User: The target is a CoA-binding protein from Campylobacterales: MDTKIFQNIHTIAIIGLSPNQQKDSFKVANFLIQKGFEVIPIYPKEDIILGKKVFRSYTQAHNNHKIDCVVIFRKSEKCFEIAQEIITQTPLPKIVWLQLGITNIYAKKILEDKNIIFVENRCIKIELQKNGIS
The starting design is a 92-residue minibinder: NFSLAERLAVLVYNIFAAGYKKLKKMSKEKLIELIKKRLIEKGLGHLAKKFSDEDIEEIIDKAFKIFASDDSSLEKFKQLEKFAAEFLKRVQ

Backbone model:
């Protein structure tokens, strides 16, 4: 994949960022932090994950940070309501990324209509490593 | 590569989902102009020319009815898709 889409991406919100070090969401978040991205955890539990304040919803995180990219580790059937929440905020993120195994055609429809770059069923860590961001 | 009905439904959904409360305060004339503008912006200008103001008002009234319901966001979107498909058959 062409990773030029990450030009001017500084802040990445991760929805479903688990505090469990064995989960892919934690490993991906840690990778992104190590590569210099500002990571904003969104998760229903914990106050701190990877040294970062945890928010309970996209709206809460958006009210406190300018979010350039949203990475989603949630079940496919949950992604439409998350996408709807995203499109109601201003400003919009540049990228919404559904992780490996996660797809949603309805989320794709409403997000791409807002000129948001939509990626699904790919691991952001793997895609960045493929293009020399290791 | 979405159908014409899917493209119309997405356009209407995204207008109403983002600004339902603000839209309730707008005149019908301004809402009609907003819909026409968005159709042109999304490459659906041929629909903007084809639709009468009464056609666009029908779209607006249906969207308000759908968004006033207690249905889930996904159900509201699916209702708009069904409406758009039926509507386009009638005006073609």
């Amino acid at each position: 994949m062409d990773t030029k889409i990450f030009q001017n991406i500084h802040t990445i919100a991760i929805i479903g960022l688990s505090p469990n070090q064995q989960k892919d969401s934690f490993k991906v978040a840690n990778f992104l932090i190590q590569k210099g991205f500002e990571v904003i955890p969104i998760y229903p539990k914990e106050d701190i994950i990877l040294g970062k304040k945890v928010f309970r919803s996209y709206t809460q995180a958006h009210n406190n940070h300018k979010i350039d990219c949203v990475v989603i580790f949630r079940k496919s059937e949950k992604c439409f309501e998350i996408a709807q929440e995203i499109i109601t905020q201003t400003p919009l993120p540049k990228i919404v990324w559904l992780q490996l195994g996660i797809t949603n055609i309805y989320a794709k429809k409403i997000l791409e209509d807002k000129n948001i770059i939509f990626v699904e069923n790919r691991c952001i860590k793997i895609e960045l490593q493929k293009n020399g961001i290791s | 590569n979405f159908s014409l009905a899917e493209r119309l439904a997405v356009l209407v959904y995204n207008i109403f989902a983002a600004g339902y409360k603000k839209l309730k305060k707008m005149s019908k004339e301004k809402l009609i102009e907003l819909i026409k503008k968005r159709l042109i912006e999304k490459g659906l200008g041929h629909l903007a020319k084809k639709f009468s103001d009464e056609d666009i008002e029908e779209i607006i009234d249906k969207a308000f009815k759908i968004f006033a319901s207690d249905d889930s966001s996904l159900e509201k979107f699916k209702q708009l898709e069904k409406f758009a498909a039926e509507f386009l058959k009638r005006v073609q």
How does it sit?

Reply: The structures and binding effects described here are predicted, not measured. The binder lies against a helical face of the target, mainly through helices 1 and 5. Its Tyr13, Leu74 and Phe77 cover a patch formed by target Phe80, Tyr106 and Ile110. Binder Glu6 and Glu81 form salt bridges with target Lys109, while binder Asn14 and Lys42 engage target Asp113.

User: What happens with Ala18→Tyr and Phe77→His?

Reply: This mutant ranks far worse than the start and has no reliable pose. On helix 5, Phe77 lay against target Phe80, Tyr106, Lys109 and Ile110, a largely nonpolar site that may suit histidine poorly. Tyrosine also adds bulk on helix 1, where Ala18 grazed target Ile87 and Thr88.

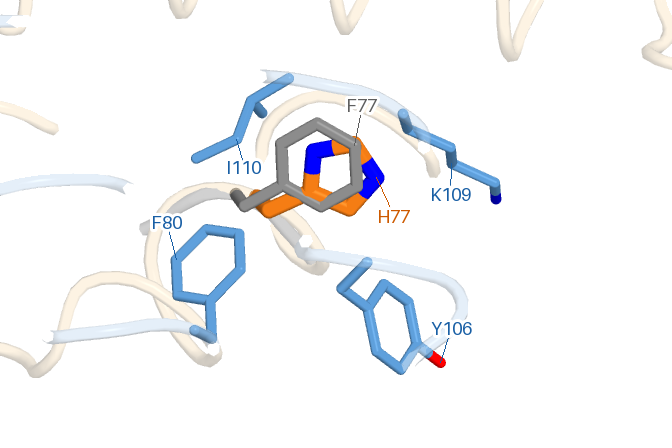
Phe77→His laid onto the earlier pose near target Phe80, Tyr106, Lys109 and Ile110, with the old side chain gray, the new orange and target residues blue. These views use one predicted model apiece and draw its polar contacts as dashes; the text counts only contacts that most of the models share.

User: And Phe2→Ile with Glu81→Ile?

Reply: The ranking is about the same, so the start stays. In the opening loop, Ile2 rests on target Lys109 as Phe2 did. On helix 5, position 81 trades its salt bridge with that lysine for packing against target Tyr106, which may compensate.

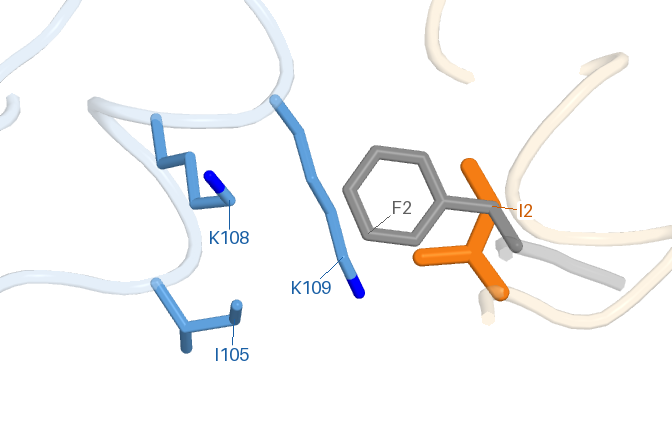
Phe2→Ile beside target Ile105, Lys108 and Lys109.

User: What about Phe2→Gln and Asn14→Gln?

Reply: The pair ranks worse, and its placement is uncertain. Asn14, on helix 1, hydrogen-bonded to target Asp113 and the backbone of target Ile110, a geometry that longer glutamine may not reproduce. Gln2 also offers target Lys109 less nonpolar surface.

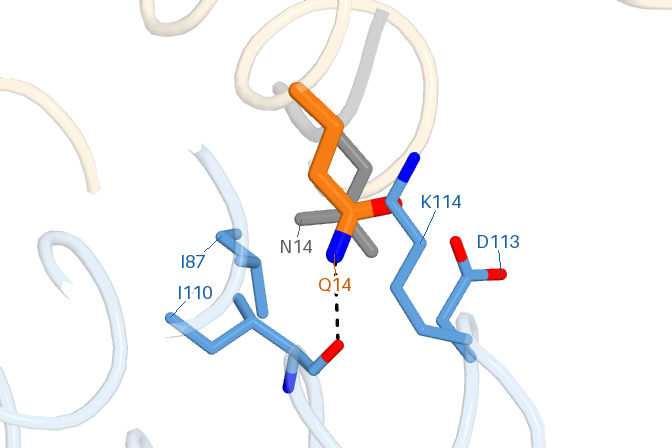
Asn14→Gln near target Ile87, Ile110, Asp113 and Lys114.

User: How do Phe2→Tyr and Ala18→Glu fare?

Reply: They rank better, and this mutant becomes the best design so far. Tyr2 keeps a ring against target Lys109. Where Ala18 made only glancing contact, glutamate forms a salt bridge with target Lys114, a plausible source of the gain.

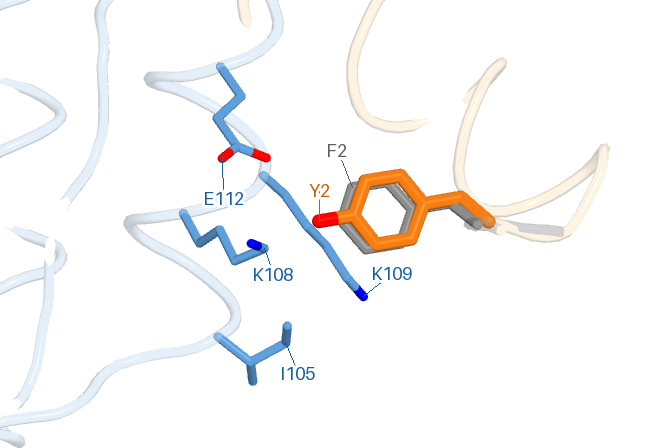
Phe2→Tyr beside target Lys108, Lys109 and Glu112.

User: What of Leu74→Glu and Glu81→Asp?

Reply: The mutant ranks far worse than the best design so far, with no dependable pose. Leu74, on helix 5, nestled against target Phe80 and Tyr106, where burying a charge is probably costly. Shorter Asp81 may also struggle to reach target Lys109.

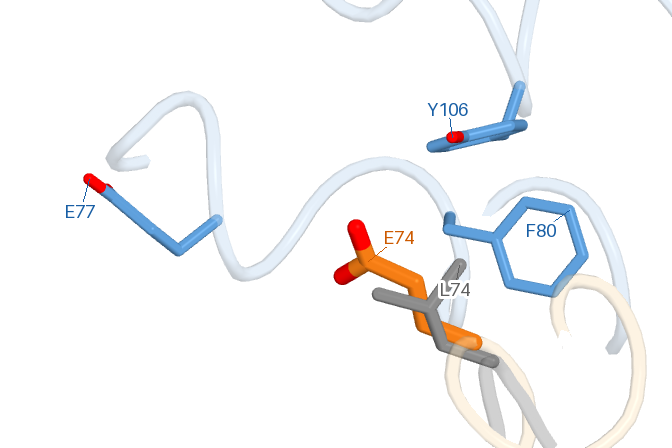
Leu74→Glu near target Glu77, Phe80 and Tyr106.

User: And Val10→Ile with Leu23→Phe?

Reply: This one ranks better, and both mutations carry forward. Both are on helix 1. Ile10 touches target Lys109 and Asp113 as valine did, perhaps filling the space more fully. Position 23 has no lasting target contact either way, so the contacts don't explain any effect it has.

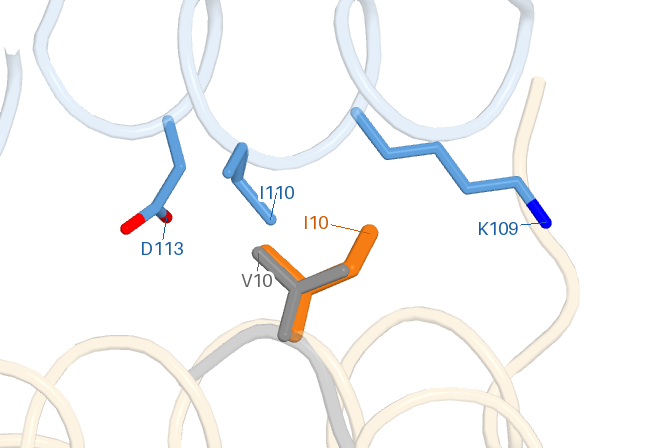
Val10→Ile beside target Lys109, Ile110 and Asp113.

User: What do Tyr2→Glu and Ser73→Ile do?

Reply: Together they rank far worse, leaving the pose unresolved. Glu2 removes the ring that lay on target Lys109. On helix 5, Ser73 touched target Phe80 and hydrogen-bonded to target Gln84. Isoleucine cannot make that bond, and its branched shape may fit awkwardly.

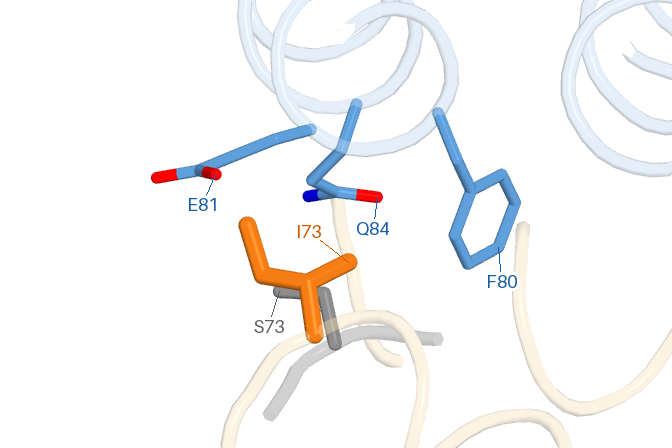
Ser73→Ile near target Phe80, Glu81 and Gln84.

User: How about Asn14→Leu, Ala17→Ser and Phe23→Lys?

Reply: The three rank worse. Leu14 still touches target Ile110 and Asp113 but loses asparagine's hydrogen bonds to them, the likeliest cost. On helix 1, Ala17 brushed target Gln84, Ile87 and Thr88, whereas Ser17 makes no consistent contact here. Position 23 still has none.

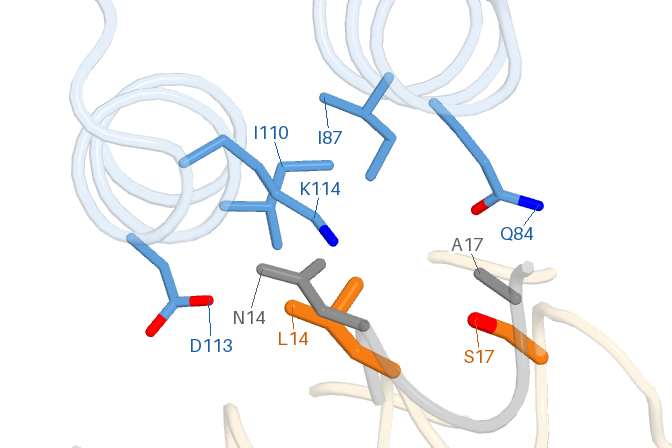
Asn14→Leu and Ala17→Ser near target Gln84, Ile87, Ile110 and Asp113.

User: And Tyr2→Phe, Ala17→Asp and Lys78→Asp?

Reply: That mutant ranks far worse and cannot be placed with confidence. Phe2 restores the starting residue, so the aspartates seem likelier causes. One puts a charge near target Ile87, and the other removes the long helix 5 side chain that leaned on target Tyr106.

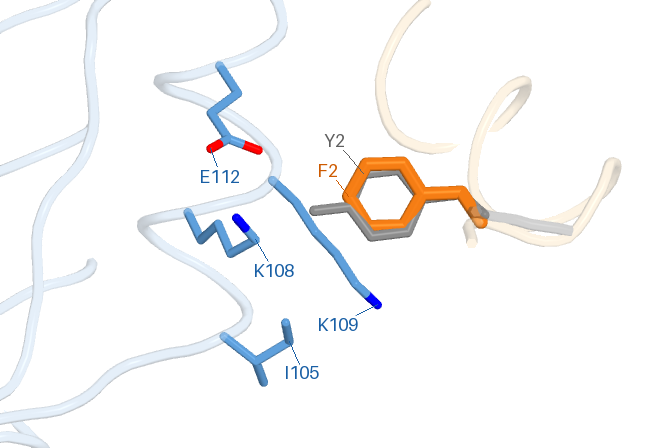
Tyr2→Phe laid onto the earlier pose near target Lys108, Lys109 and Glu112.

User: What comes of Tyr13→Phe, Ala17→Ser and Ser73→Trp?

Reply: The mutant ranks far better and is now the best design so far. On helix 1, Phe13 keeps tyrosine's contacts with target Phe80 and Ile110 and adds Gln84. Ser17 now hydrogen-bonds to target Gln84 and touches Ile87. Trp73 gives up serine's hydrogen bond but spreads across target Phe80, Glu81 and Gln84. The three may jointly tighten the fit around that glutamine, though their shares can't be separated.

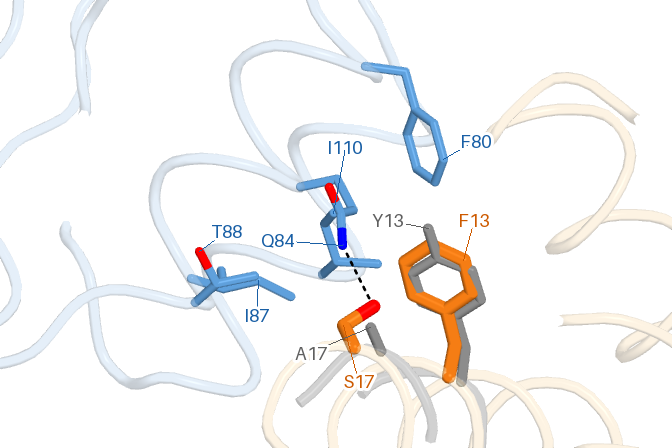
Tyr13→Phe and Ala17→Ser beside target Phe80, Gln84, Ile87 and Ile110.

User: What about Phe13→Asn with Leu74→Tyr?

Reply: It ranks far worse than the best design so far. Asn13 hydrogen-bonds to target Gln84 but abandons the packing on target Phe80 and Ile110, probably a poor trade. Tyr74 keeps leucine's partners, target Phe80 and Tyr106, though its bulk may shift the fit.

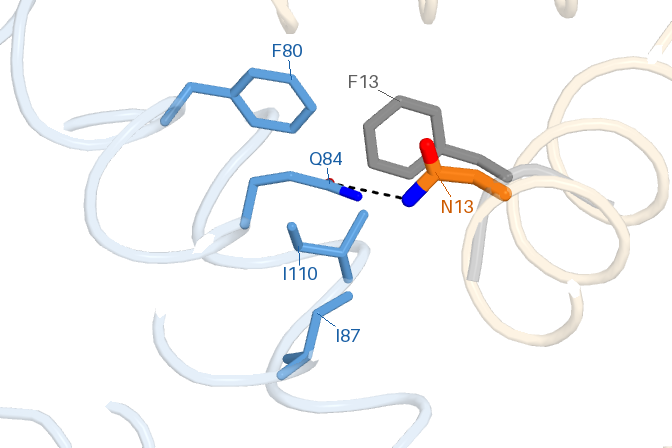
Phe13→Asn near target Phe80, Gln84, Ile87 and Ile110.

User: And Glu6→Gln with Ser17→Asn?

Reply: These rank far worse. On helix 1, neutral Gln6 only skims target Lys109, where glutamate formed a salt bridge. Asn17 retains serine's contacts with target Gln84 and Ile87, so the lost charge pair is the more visible explanation, although crowding may contribute.

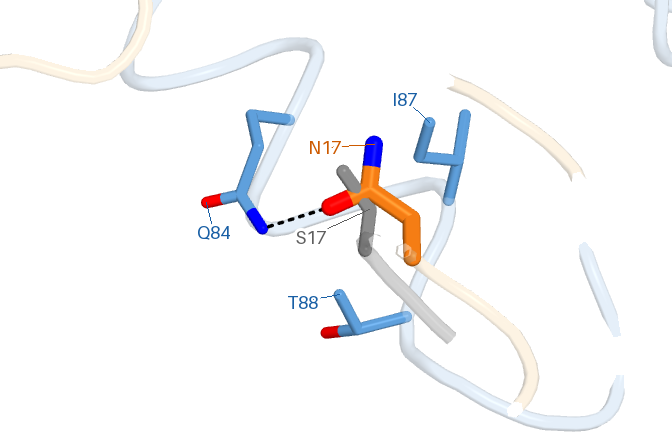
Ser17→Asn beside target Gln84, Ile87 and Thr88.

User: How do Asn14→Leu, Arg38→Lys and Trp73→Leu compare?

Reply: The combination ranks far worse. Leu14 again forfeits the hydrogen bonds to target Ile110 and Asp113, and Leu73 no longer reaches target Glu81. On helix 2, Lys38 avoids arginine's close approach to the like-charged target Lys114, but binder Glu18 loses its salt bridge there. These losses apparently outweigh any relief.

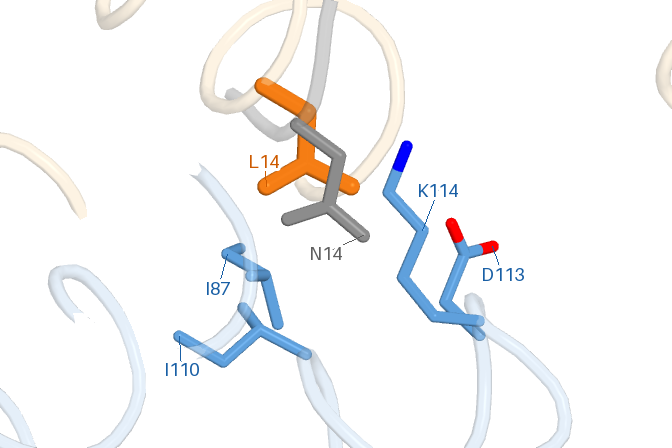
Asn14→Leu near target Ile87, Ile110, Asp113 and Lys114.

User: What happens with Glu18→Trp and Leu74→Tyr?

Reply: Their mutant ranks far worse, without a trustworthy pose. Tryptophan cannot form Glu18's salt bridge with target Lys114, and tyrosine may be too large for leucine's place against target Phe80 and Tyr106.

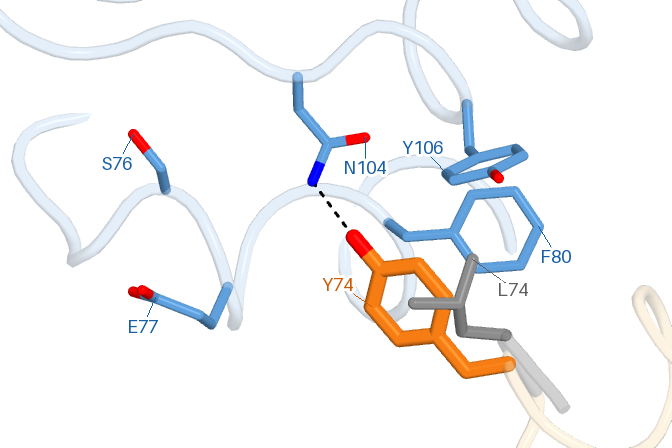
Leu74→Tyr near target Glu77, Phe80 and Tyr106.

User: And Tyr2→Phe with Trp73→Gly?

Reply: The result ranks far worse. Phe2 still lies on target Lys109, but Gly73 scarcely meets target Phe80 and Gln84, which tryptophan covered, and binder Ser17 loses its packing. The missing ring is the likely cause, and glycine may also loosen the helix.

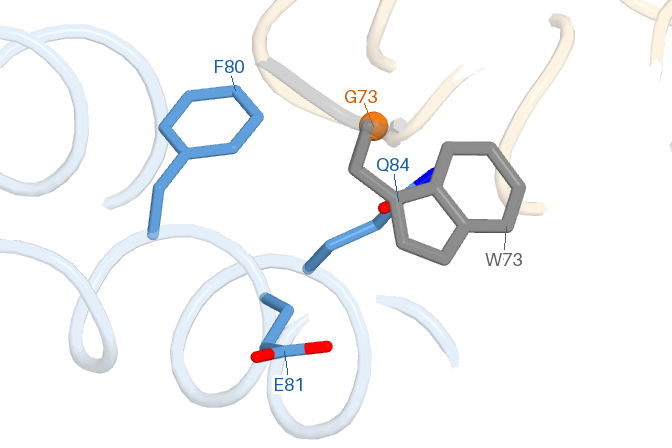
Trp73→Gly beside target Phe80, Glu81 and Gln84.

User: What of Phe13→His, Lys42→Trp and Leu74→Val?

Reply: With these, the design ranks far worse and its pose is uncertain. His13 brings polarity toward target Phe80 and Ile110, and Val74 has less reach toward target Tyr106. On helix 2, Trp42 removes the lysine that held target Asp113 by a salt bridge and a backbone hydrogen bond. Any of them could matter.

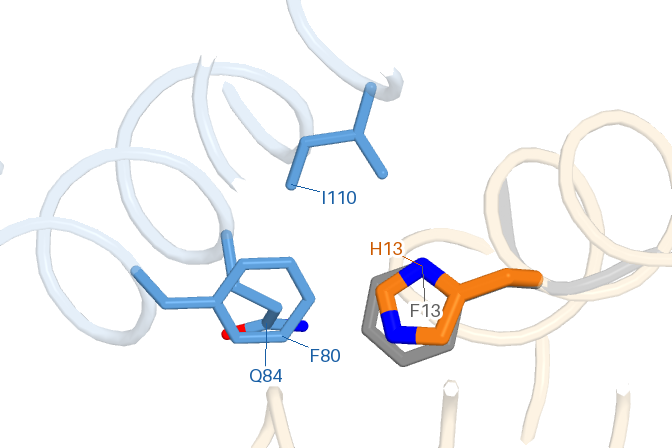
Phe13→His laid onto the earlier pose near target Phe80, Gln84 and Ile110.

User: How about Phe13→Glu and Phe77→Tyr?

Reply: This pair ranks far worse, with no convincing placement. Both phenylalanines pressed against target Phe80 and Ile110. The mutations introduce a charge and a hydroxyl there, and either may lack a polar partner.

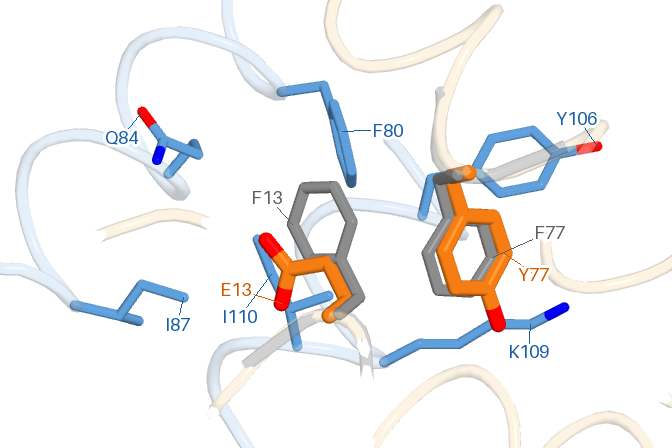
Phe13→Glu and Phe77→Tyr laid onto the earlier pose near target Phe80, Tyr106 and Ile110.

User: And Asn14→Ala with Phe77→Met?

Reply: The mutant ranks far worse. Ala14 loses both hydrogen bonds and merely brushes target Asp113 and Lys114. Met77 keeps target Phe80 and Tyr106 but lets go of Lys109 and Ile110. Both thus withdraw from target Ile110, which may explain the drop.

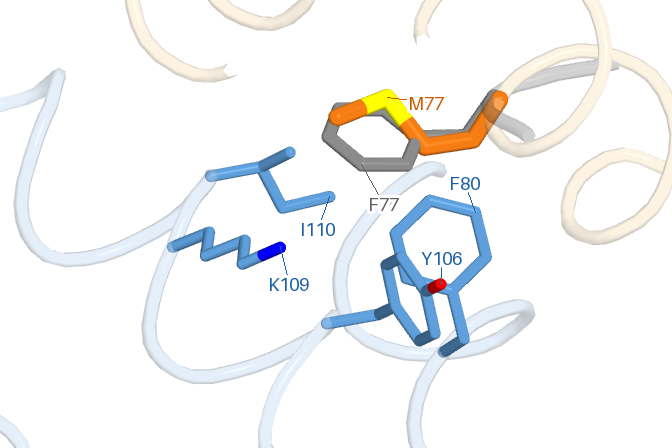
Phe77→Met beside target Phe80, Tyr106, Lys109 and Ile110.

User: Which design is best overall?

Reply: The one carrying Phe2→Tyr, Val10→Ile, Tyr13→Phe, Ala17→Ser, Ala18→Glu, Leu23→Phe and Ser73→Trp. It ranks far better than the start, and its interface is predicted with confidence.
Its sequence is: NYSLAERLAILVFNIFSEGYKKFKKMSKEKLIELIKKRLIEKGLGHLAKKFSDEDIEEIIDKAFKIFASDDSWLEKFKQLEKFAAEFLKRVQ

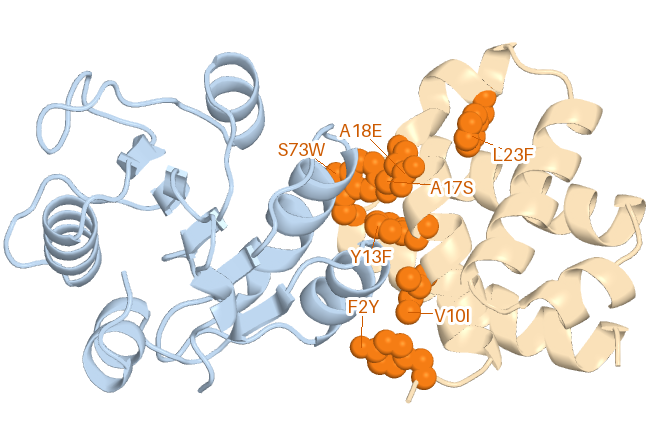
The final complex, with the target pale blue, the binder pale orange and side chains that differ from the start as orange spheres.

User: What does this target want from a binder?

Reply: Mutations always came in groups, so individual preferences are inferred. The predictions favor a nonpolar core of binder Phe13, Leu74 and Phe77 over target Phe80, Tyr106 and Ile110, extended by a broad ring such as Trp73. Beside it, they favor small, polar Ser17 at target Gln84, and Asn14 bonding to target Asp113 and the Ile110 backbone.

Around the rim, they favor opposite charges: binder Glu6 with target Lys109, binder Glu18 with target Lys114, and binder Lys42 with target Asp113. Binder Tyr2 and Ile10 add packing on target Lys109, while the binder's Glu81 salt bridge looks replaceable. They disfavor polar or charged groups in the core, resizing Leu74, shrinking Trp73, and giving up Asn14's hydrogen bonds or the other salt bridges.